The target is a DUF4296 domain-containing protein from Flavobacterium: MKKFIAIGLLLLFVSCRQGNAVEKPGKLIEREKMADILYDLSLLQAIRSQSPNTLRDENVDPQQYIYKKYAIDSITLAQNHKYYASKLEEYAKIQEEVKARVQARIKENEPKKDIKK

The starting design is an 87-residue minibinder with three helices: QAEKYSLADLRREYYVELYNLNKDQGNVVSASEYENFYYTPNFDGDRLYRAVAARVRRRLRAAGSSSPSEIERATLRAILELMDEKQ

The two are predicted to dock like this:
Amino acid sequence: MKKFIAIGLLLLFVSCRQGNAVEKPGKLIEREKMADILYDLSLLQAIRSQSPNTLRDENVDPQQYIYKKYAIDSITLAQNHKYYASKLEEYAKIQEEVKARVQARIKENEPKKDIKK
Amino acid sequence: QAEKYSLADLRREYYVELYNLNKDQGNVVSASEYENFYYTPNFDGDRLYRAVAARVRRRLRAAGSSSPSEIERATLRAILELMDEKQ
């Protein structure tokens, strides 16, 4: 009896947390553009991982590059990322889309293993 | 059994809490925190960089140039061009 009541109260607390759902940002970035931004950031992060001094030497700041390219500021990007990330299934689909784009680029750029001569 | 919840699910919940704490304190989410929670999933981005770098190196060698710094700068430019092709 007490165990079922305690479990029920825990479930109610989880349900009450739904009241903290993330509101839409004042400047909504469309889903497709959000995926484009995440794709670009993943490529810029790969450069930082593989050649960190090159970004500095070429004066490329990944965050500032994105803000300029997409005409957004840091608050707008952070609010939109929080919004999309709070939609767990949709965010997972966006990430799978970004991964698929990276994989397609790998396939396009890796040398062919076998070439008939 | 031990991996009932995906790592991506945990990152999303943790990011929402971290973002709220920083916003409530008037802090801007730092670039490193942003990168750790948004842009370091298990992507093959490093593999893409290496594939592009290898292509760039072959091109520059054919043109009579092969210095490491030229390859790195041209690789950065090539990746930026990839990002613009979709836009």

The site is largely helical, with the target's hydrophobic Leu43, Ile47, Val102 and Ile106 lying among charged residues such as Glu58, Lys69 and Arg105. All structures and binding outcomes here are computed predictions, not laboratory measurements. Every swap is made in the binder, and each mutant is built on, and compared with, the best design so far.

Should I expect p.Asp44Glu to boost binding, given that this helix 2 aspartate rests against the target's Ile106?

Yes, a boost is predicted, and the swap is kept. The pose shifts: Glu44 meets the target's Lys99 and Val102, and binder Asn42 gains contacts while binder Phe43 and Arg12 lose theirs. The longer side chain may bring its negative charge nearer that lysine.

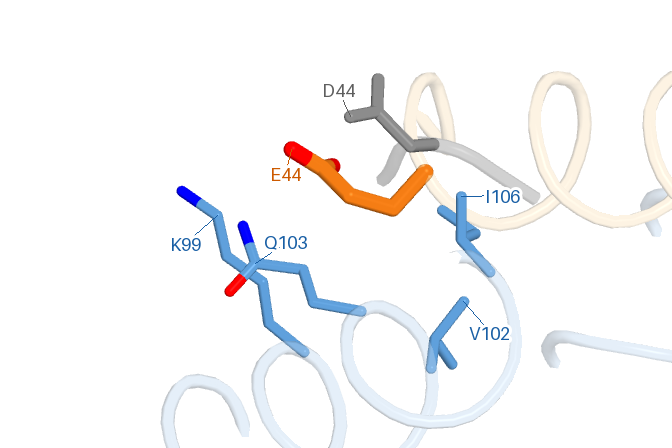
The p.Asp44Glu swap, old side chain gray and new orange, with target Lys99, Val102, Gln103 and Ile106 in blue. The close-ups each come from a single predicted structure, whose polar contacts are dashed; a bond that most other predictions lack is treated as absent in the text.

Is p.Leu7Tyr/p.Val29Ile/p.Leu80Pro predicted to strengthen or weaken binding, when Leu7 has no stable partner, Val29 touches target Lys82 and Leu80 touches target Tyr65?

It is predicted to weaken it greatly, and no reliable pose emerges. Proline lacks a backbone amide hydrogen and could break helix 3, though the swaps cannot be judged separately.

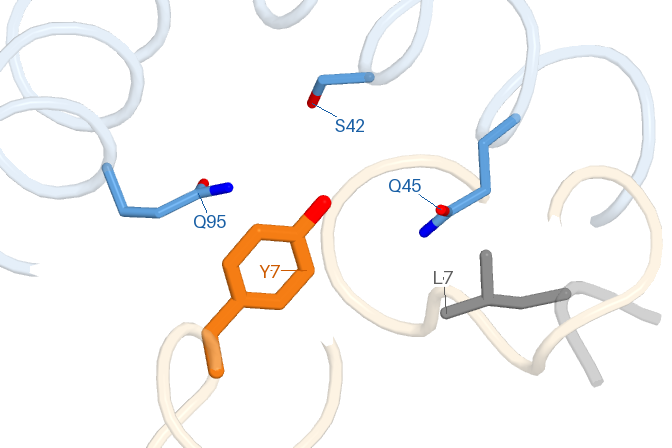
The p.Leu7Tyr swap, overlaid on the earlier pose, with target Ser42, Gln45 and Gln95.

Which should bind more tightly, p.Glu33Asp/p.Arg50Glu/p.Ile79Asp or the best design so far, where Glu33 and Arg50 graze target Lys82 and Gln50, respectively, and Ile79 presses against target Leu43 and Ile47?

The best design so far, by a wide predicted margin. Asp79 faces the same hydrophobic pair from helix 3, and the salt bridge from binder Asp84 to target Lys69 disappears. Burying a charge is probably costly, although the other swaps may contribute.

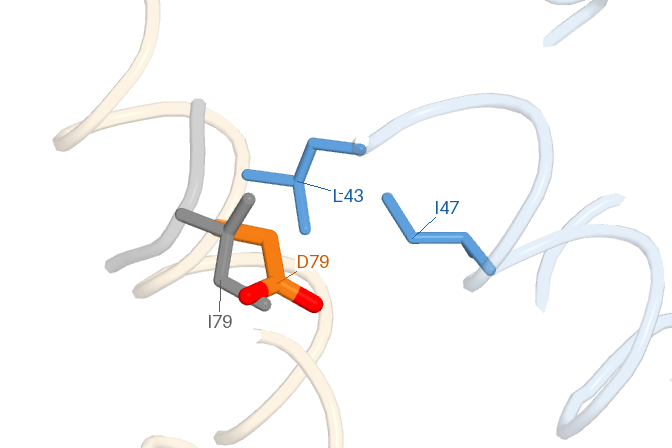
The p.Ile79Asp swap beside target Leu43 and Ile47.

Would p.Gly26Gln, at a loop position with no lasting target contact, improve, impair or maintain binding?

It is expected to maintain it, and is not carried forward. The pose shifts, but glutamine finds no partner either.

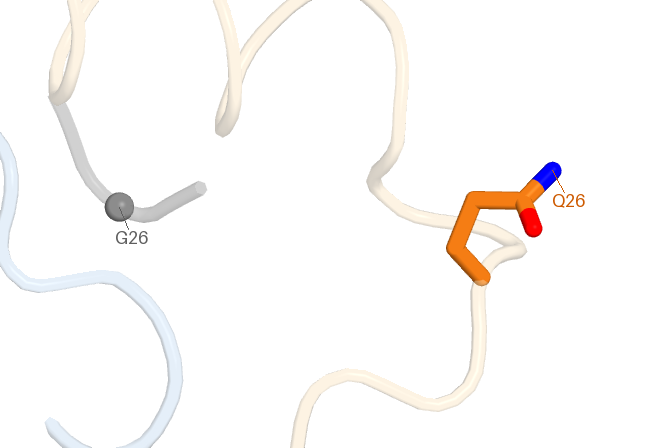
The p.Gly26Gln swap, with the old binder overlaid on the new pose and no target residue nearby.

Which direction does binding move with p.Asp46Gln, which replaces a helix 2 residue lying against target Gln50?

Downward, in the prediction. Gln46 keeps that contact and even adds a hydrogen bond to it, so the contacts do not explain the decline. The lost charge or the shifted pose may matter.

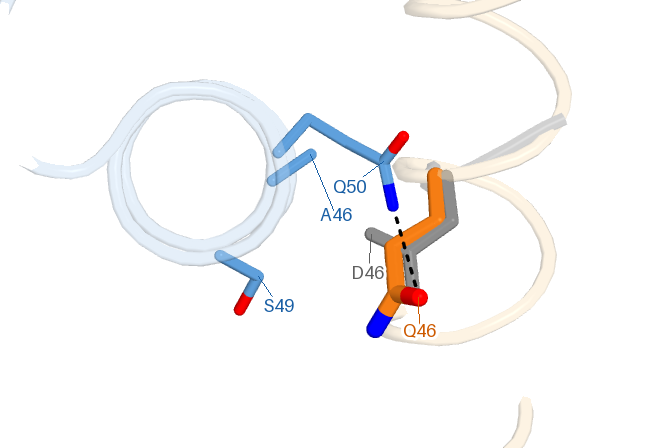
The p.Asp46Gln swap with target Ala46, Ser49 and Gln50.

Should I expect a boost from p.Leu82Ala, where the leucine, late in helix 3, leans on target Arg105?

No, expect a decline. Alanine scarcely reaches the arginine, which also loses its salt bridge to binder Glu85. Leucine's bulk may hold that flexible side chain in place.

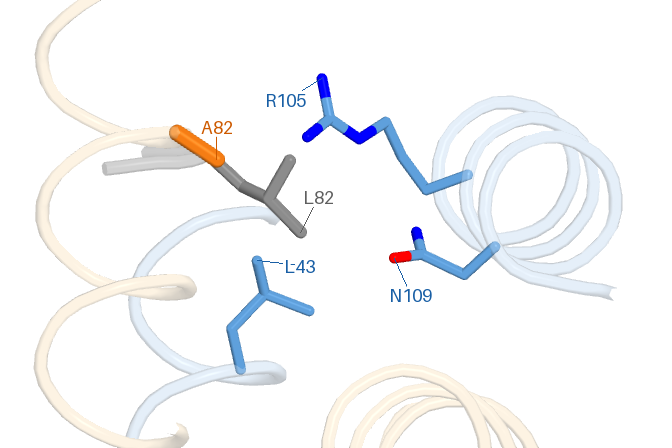
The p.Leu82Ala swap with target Leu43, Arg105 and Asn109.

Is p.Tyr49Leu predicted to strengthen or weaken binding, given that this helix 2 ring covers target Ala46, Ile47, Gln50 and Ser51?

It is predicted to weaken it sharply. Leucine keeps the other partners but misses target Ser51, which also loses its hydrogen bond to binder Glu72 as the pose shifts. This patch seems to need tyrosine's reach, flat ring or hydroxyl, beyond simple hydrophobicity.

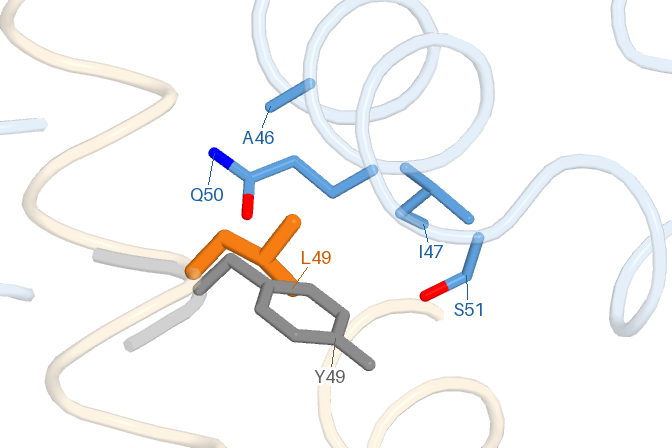
The p.Tyr49Leu swap with target Ala46, Ile47, Gln50 and Ser51.

Which should bind more tightly, p.Tyr15Asp/p.Leu21Tyr/p.Val29Trp or the best design so far, where Tyr15 touches target His81, Leu21 has no settled contact and Val29 touches target Lys82?

Neither; their predicted binding looks equivalent, and the swaps are dropped. Asp15 and Tyr21 find no partners from helix 1, while Trp29, in the loop, meets target Gln63 in a shifted pose. Gains and losses may cancel.

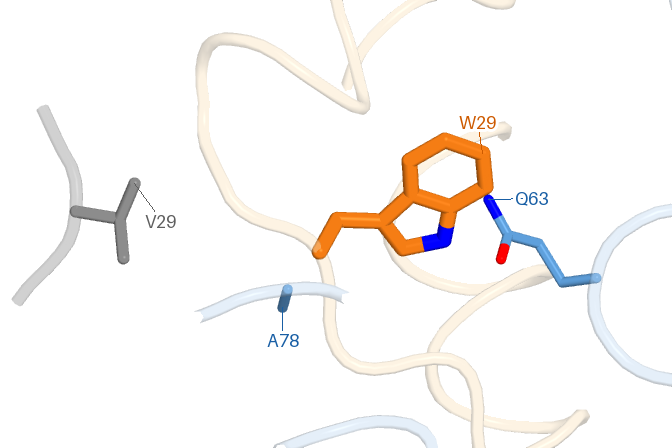
The p.Val29Trp swap, old binder overlaid on the new pose, with target Gln63 and Ala78.

Would p.Leu7Phe/p.Glu17Leu/p.Arg50Glu improve, impair or maintain binding, when Leu7 and Glu17 lack regular partners and Arg50 only brushes target Gln50?

It is expected to impair it severely. The binder adopts a different pose, with Phe7 against target Gln45, Ala46 and Ser49, and Leu17 and Glu50 unengaged. Both mutants with Glu50 fare badly, which casts suspicion on the charge reversal without isolating it.

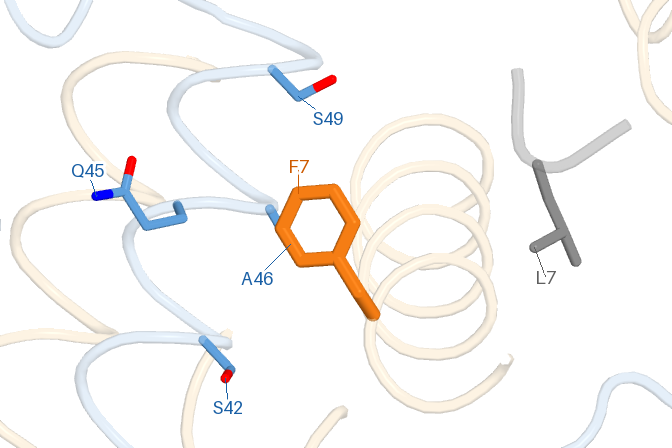
The p.Leu7Phe swap, old binder overlaid on the new pose, with target Gln45, Ala46 and Ser49.

Which direction does binding move with p.Glu44Gln, at the glutamate that meets target Lys99 and Val102?

Steeply downward, by prediction, with no dependable pose to inspect. Glutamine is about glutamate's size but neutral, so the charge probably matters. Together with the aspartate comparison, this suggests that the position needs both charge and length.

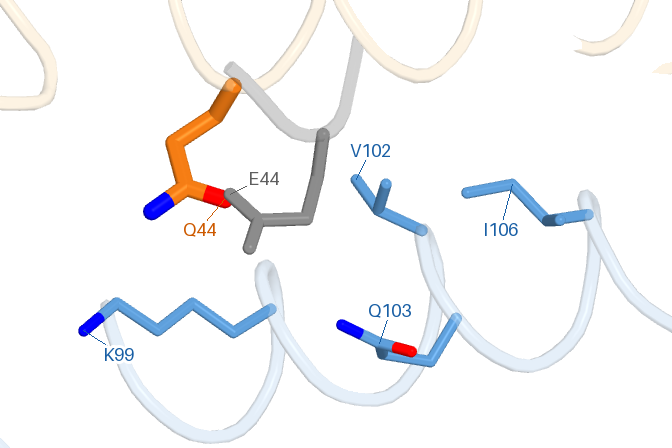
The p.Glu44Gln swap with target Lys99, Val102, Gln103 and Ile106.

Should I expect p.Tyr5Asn/p.Tyr14Trp/p.Tyr34Phe to boost binding, when none of these tyrosines, in the opening loop, helix 1 and helix 2, consistently touches the target?

Yes, a boost is predicted, and all three swaps are kept. In a shifted pose, Trp14 nestles against target Leu38, Leu41, Leu77 and His81, Phe34 meets target Leu88, and Asn5 forms a backbone hydrogen bond with target Gln63. Binder Leu7 and Glu17 also engage, while binder Asn42 lets go. Tryptophan's broad ring plausibly suits the leucine-rich patch, but no single swap can take the credit.

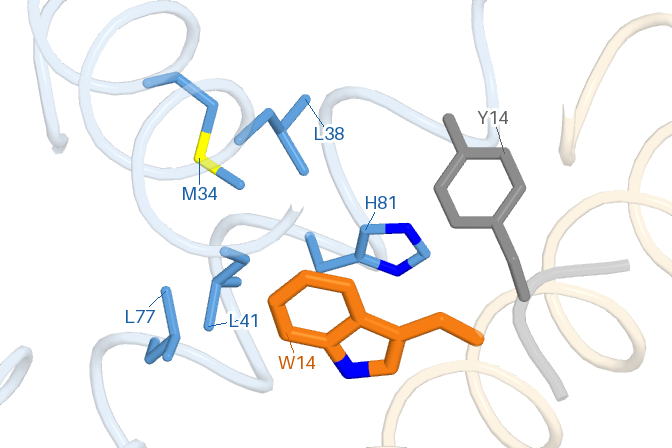
The p.Tyr14Trp swap, old binder overlaid on the new pose, with target Leu38, Leu41, Leu77 and His81.

Is p.Lys4Gly/p.Ser6Leu/p.Leu76Tyr predicted to strengthen or weaken binding, when Lys4 is unengaged, Ser6 skims target Arg48 and Gln63, and Leu76 in helix 3 sits against target Ile47, Thr54 and Glu58?

It is predicted to weaken it. Gly4 and Leu6 make no lasting contact, while Tyr76 keeps leucine's partners and adds target Leu55. Helix 1 loses contacts, including the hydrogen bond to target His81. Either the bulkier ring or the altered opening loop could be responsible.

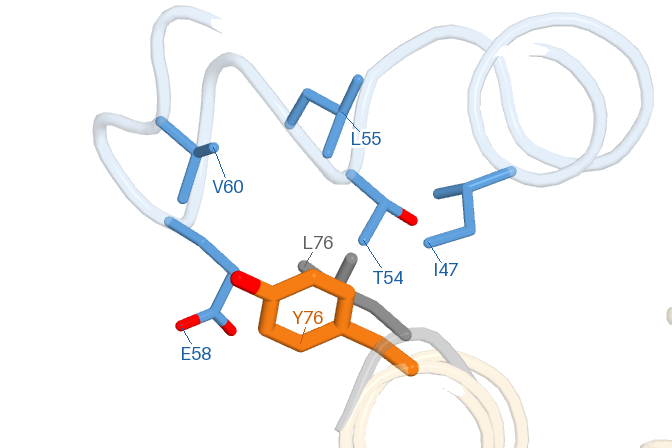
The p.Leu76Tyr swap with target Ile47, Thr54, Leu55 and Glu58.

Which should bind more tightly, p.Arg58Asn or the best design so far, whose helix 2 arginine only grazes target Asn109 and Pro111?

The best design so far, and the predicted gap is large. Asn58 has no partner, and binder Asn22, Tyr38 and Pro41 lose contacts. So faint a local contact hardly explains the drop; asparagine's poor fit to helices might.

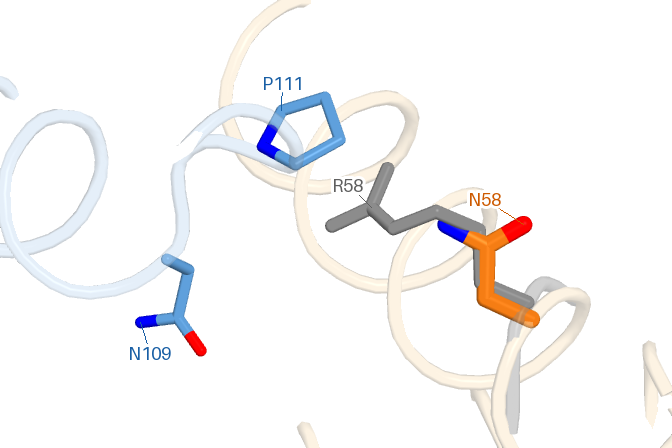
The p.Arg58Asn swap with target Asn109 and Pro111.

Would p.Gly26Gln improve, impair or maintain binding in the present design, where the loop glycine still lacks a partner?

This time it is expected to impair it. Gln26 stays unengaged, but the pose shifts, binder Leu7 loses its contacts, and binder Tyr19 and Phe34 gain others. Glycine's flexibility may matter more now that helix 1 sits differently on the target.

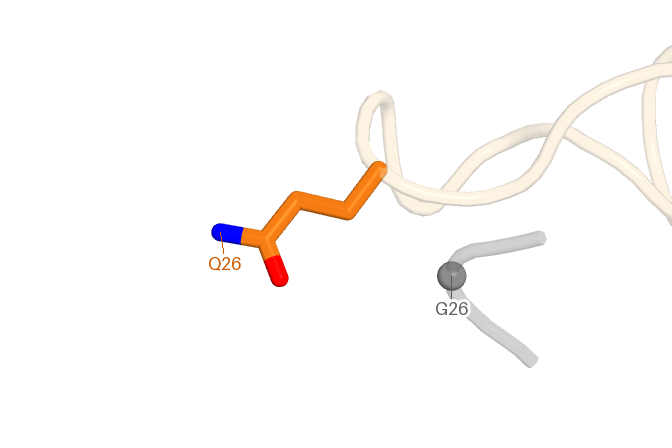
The p.Gly26Gln swap, old binder overlaid on the new pose, with no target residue close enough to show.

Which direction does binding move with p.Tyr38Gln/p.Glu72Ile/p.Asp84Gln? Beforehand, Tyr38 contacts target Tyr91 and Gln95, Glu72 hydrogen-bonds to target Ser51 and Thr54, and Asp84 bonds to target Tyr65 and Lys69.

Predicted binding moves far downward. Gln38 now bonds to target Arg48, Ile72 merely rests on target Thr54, and Gln84 hardly reaches the old partners. Binder Trp14 also loses part of its patch. Removing helix 3's hydrogen bonds and salt bridge probably hurts, though each swap's share is unknown.

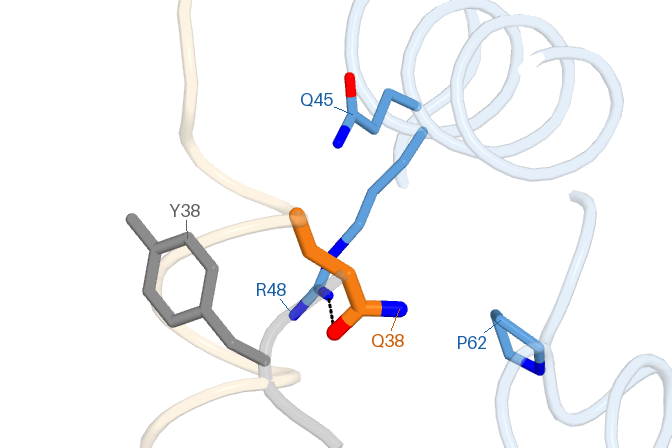
The p.Tyr38Gln swap, old binder overlaid on the new pose, with target Gln45, Arg48 and Pro62.

Should I expect a boost from p.Glu17Lys/p.Ala51Asp/p.Val52Leu? Glu17 bonds to target His81 and touches target Lys82, Ala51 brushes target Ile106 and Asn109, and Val52 leans on that asparagine.

No, expect a steep decline. Without a trustworthy pose the cause is uncertain, but the new lysine could repel target Lys82, and aspartate could destabilize helix 2.

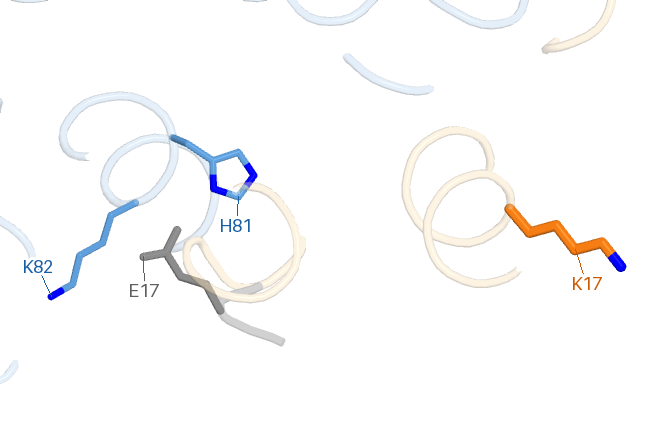
The p.Glu17Lys swap, overlaid on the earlier pose, with target His81 and Lys82.

Is p.Leu7Ala/p.Glu72Gln/p.Leu76Phe predicted to strengthen or weaken binding? Leu7 touches target Leu44, Gln45 and Pro62, Glu72 bonds to target Ser51 and Thr54, and Leu76 meets target Ile47, Thr54 and Glu58.

It is predicted to weaken it. Ala7 loses contact, Gln72 bonds to target Asp57 instead, and Phe76 keeps the same neighbors. Binder Trp14 leaves the target's leucines, so Leu7 may help seat helix 1, although its effect is not isolated.

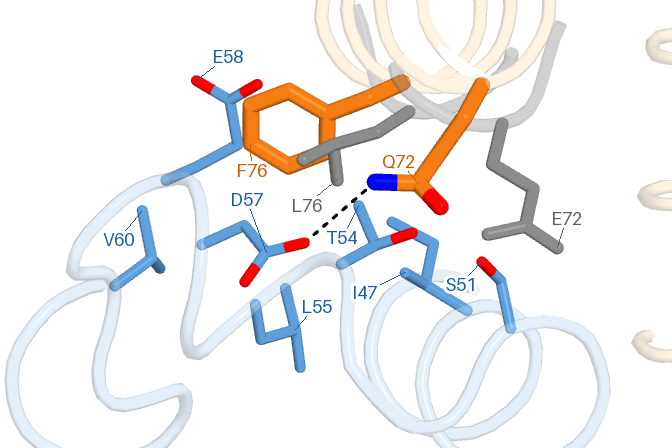
The p.Glu72Gln/p.Leu76Phe swaps with target Ile47, Ser51, Thr54, Asp57 and Glu58.

Which should bind more tightly, p.Pro41Val or the best design so far, whose helix 2 proline fits against target Gln95 and Val98?

The prediction favors the best design so far. Val41 only skims those residues and target Ser42, while binder Phe37 leaves target Leu88 and binder Tyr38 loses its backbone hydrogen bond. Proline may shape this stretch to fit the target.

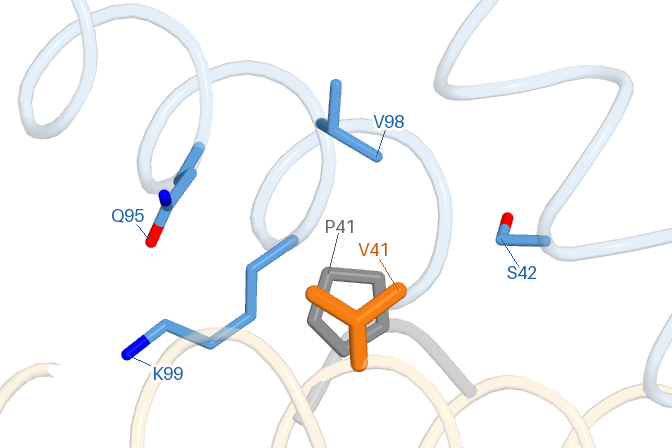
The p.Pro41Val swap with target Ser42, Gln95, Val98 and Lys99.

The best design overall carries p.Tyr5Asn/p.Tyr14Trp/p.Tyr34Phe/p.Asp44Glu, has a confidently modelled interface and is predicted to bind far better than the start: QAEKNSLADLRREWYVELYNLNKDQGNVVSASEFENFYYTPNFEGDRLYRAVAARVRRRLRAAGSSSPSEIERATLRAILELMDEKQ

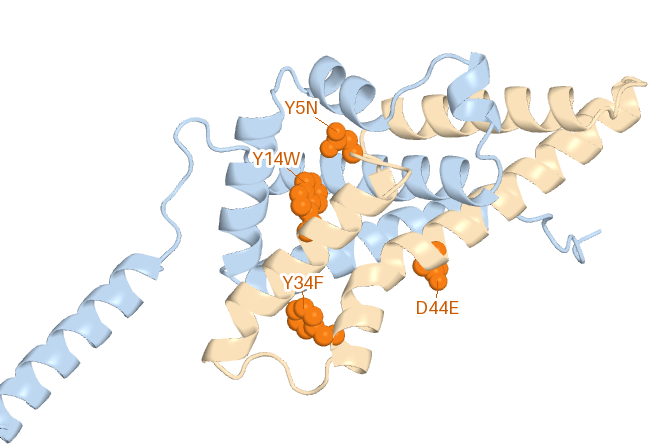
The final complex, target pale blue and binder pale orange, with side chains changed from the start as orange spheres.

What, then, does this target want from a binder?

The predictions favor a hydrophobic center, with binder Leu48, Tyr49, Leu76, Ile79 and Met83 around target Leu43 and Ile47. Single swaps support tyrosine at binder position 49, leucine at 82, proline at 41, arginine at 58 and a long, acidic side chain at 44. Combined swaps suggest, less firmly, that binder Trp14, Leu7 and Phe34 suit the target's other leucines, with acidic residues at binder positions 17, 72 and 84 supplying polar bonds.

The predictions disfavor neutralizing binder Glu44 or Asp46, shrinking its packed side chains and, in the final design, replacing its Gly26 with glutamine. Mutants with a charge at 79, proline at 80, an aromatic ring at 76 or a reversed charge at 17 or 50 also fare worse, though always alongside other swaps.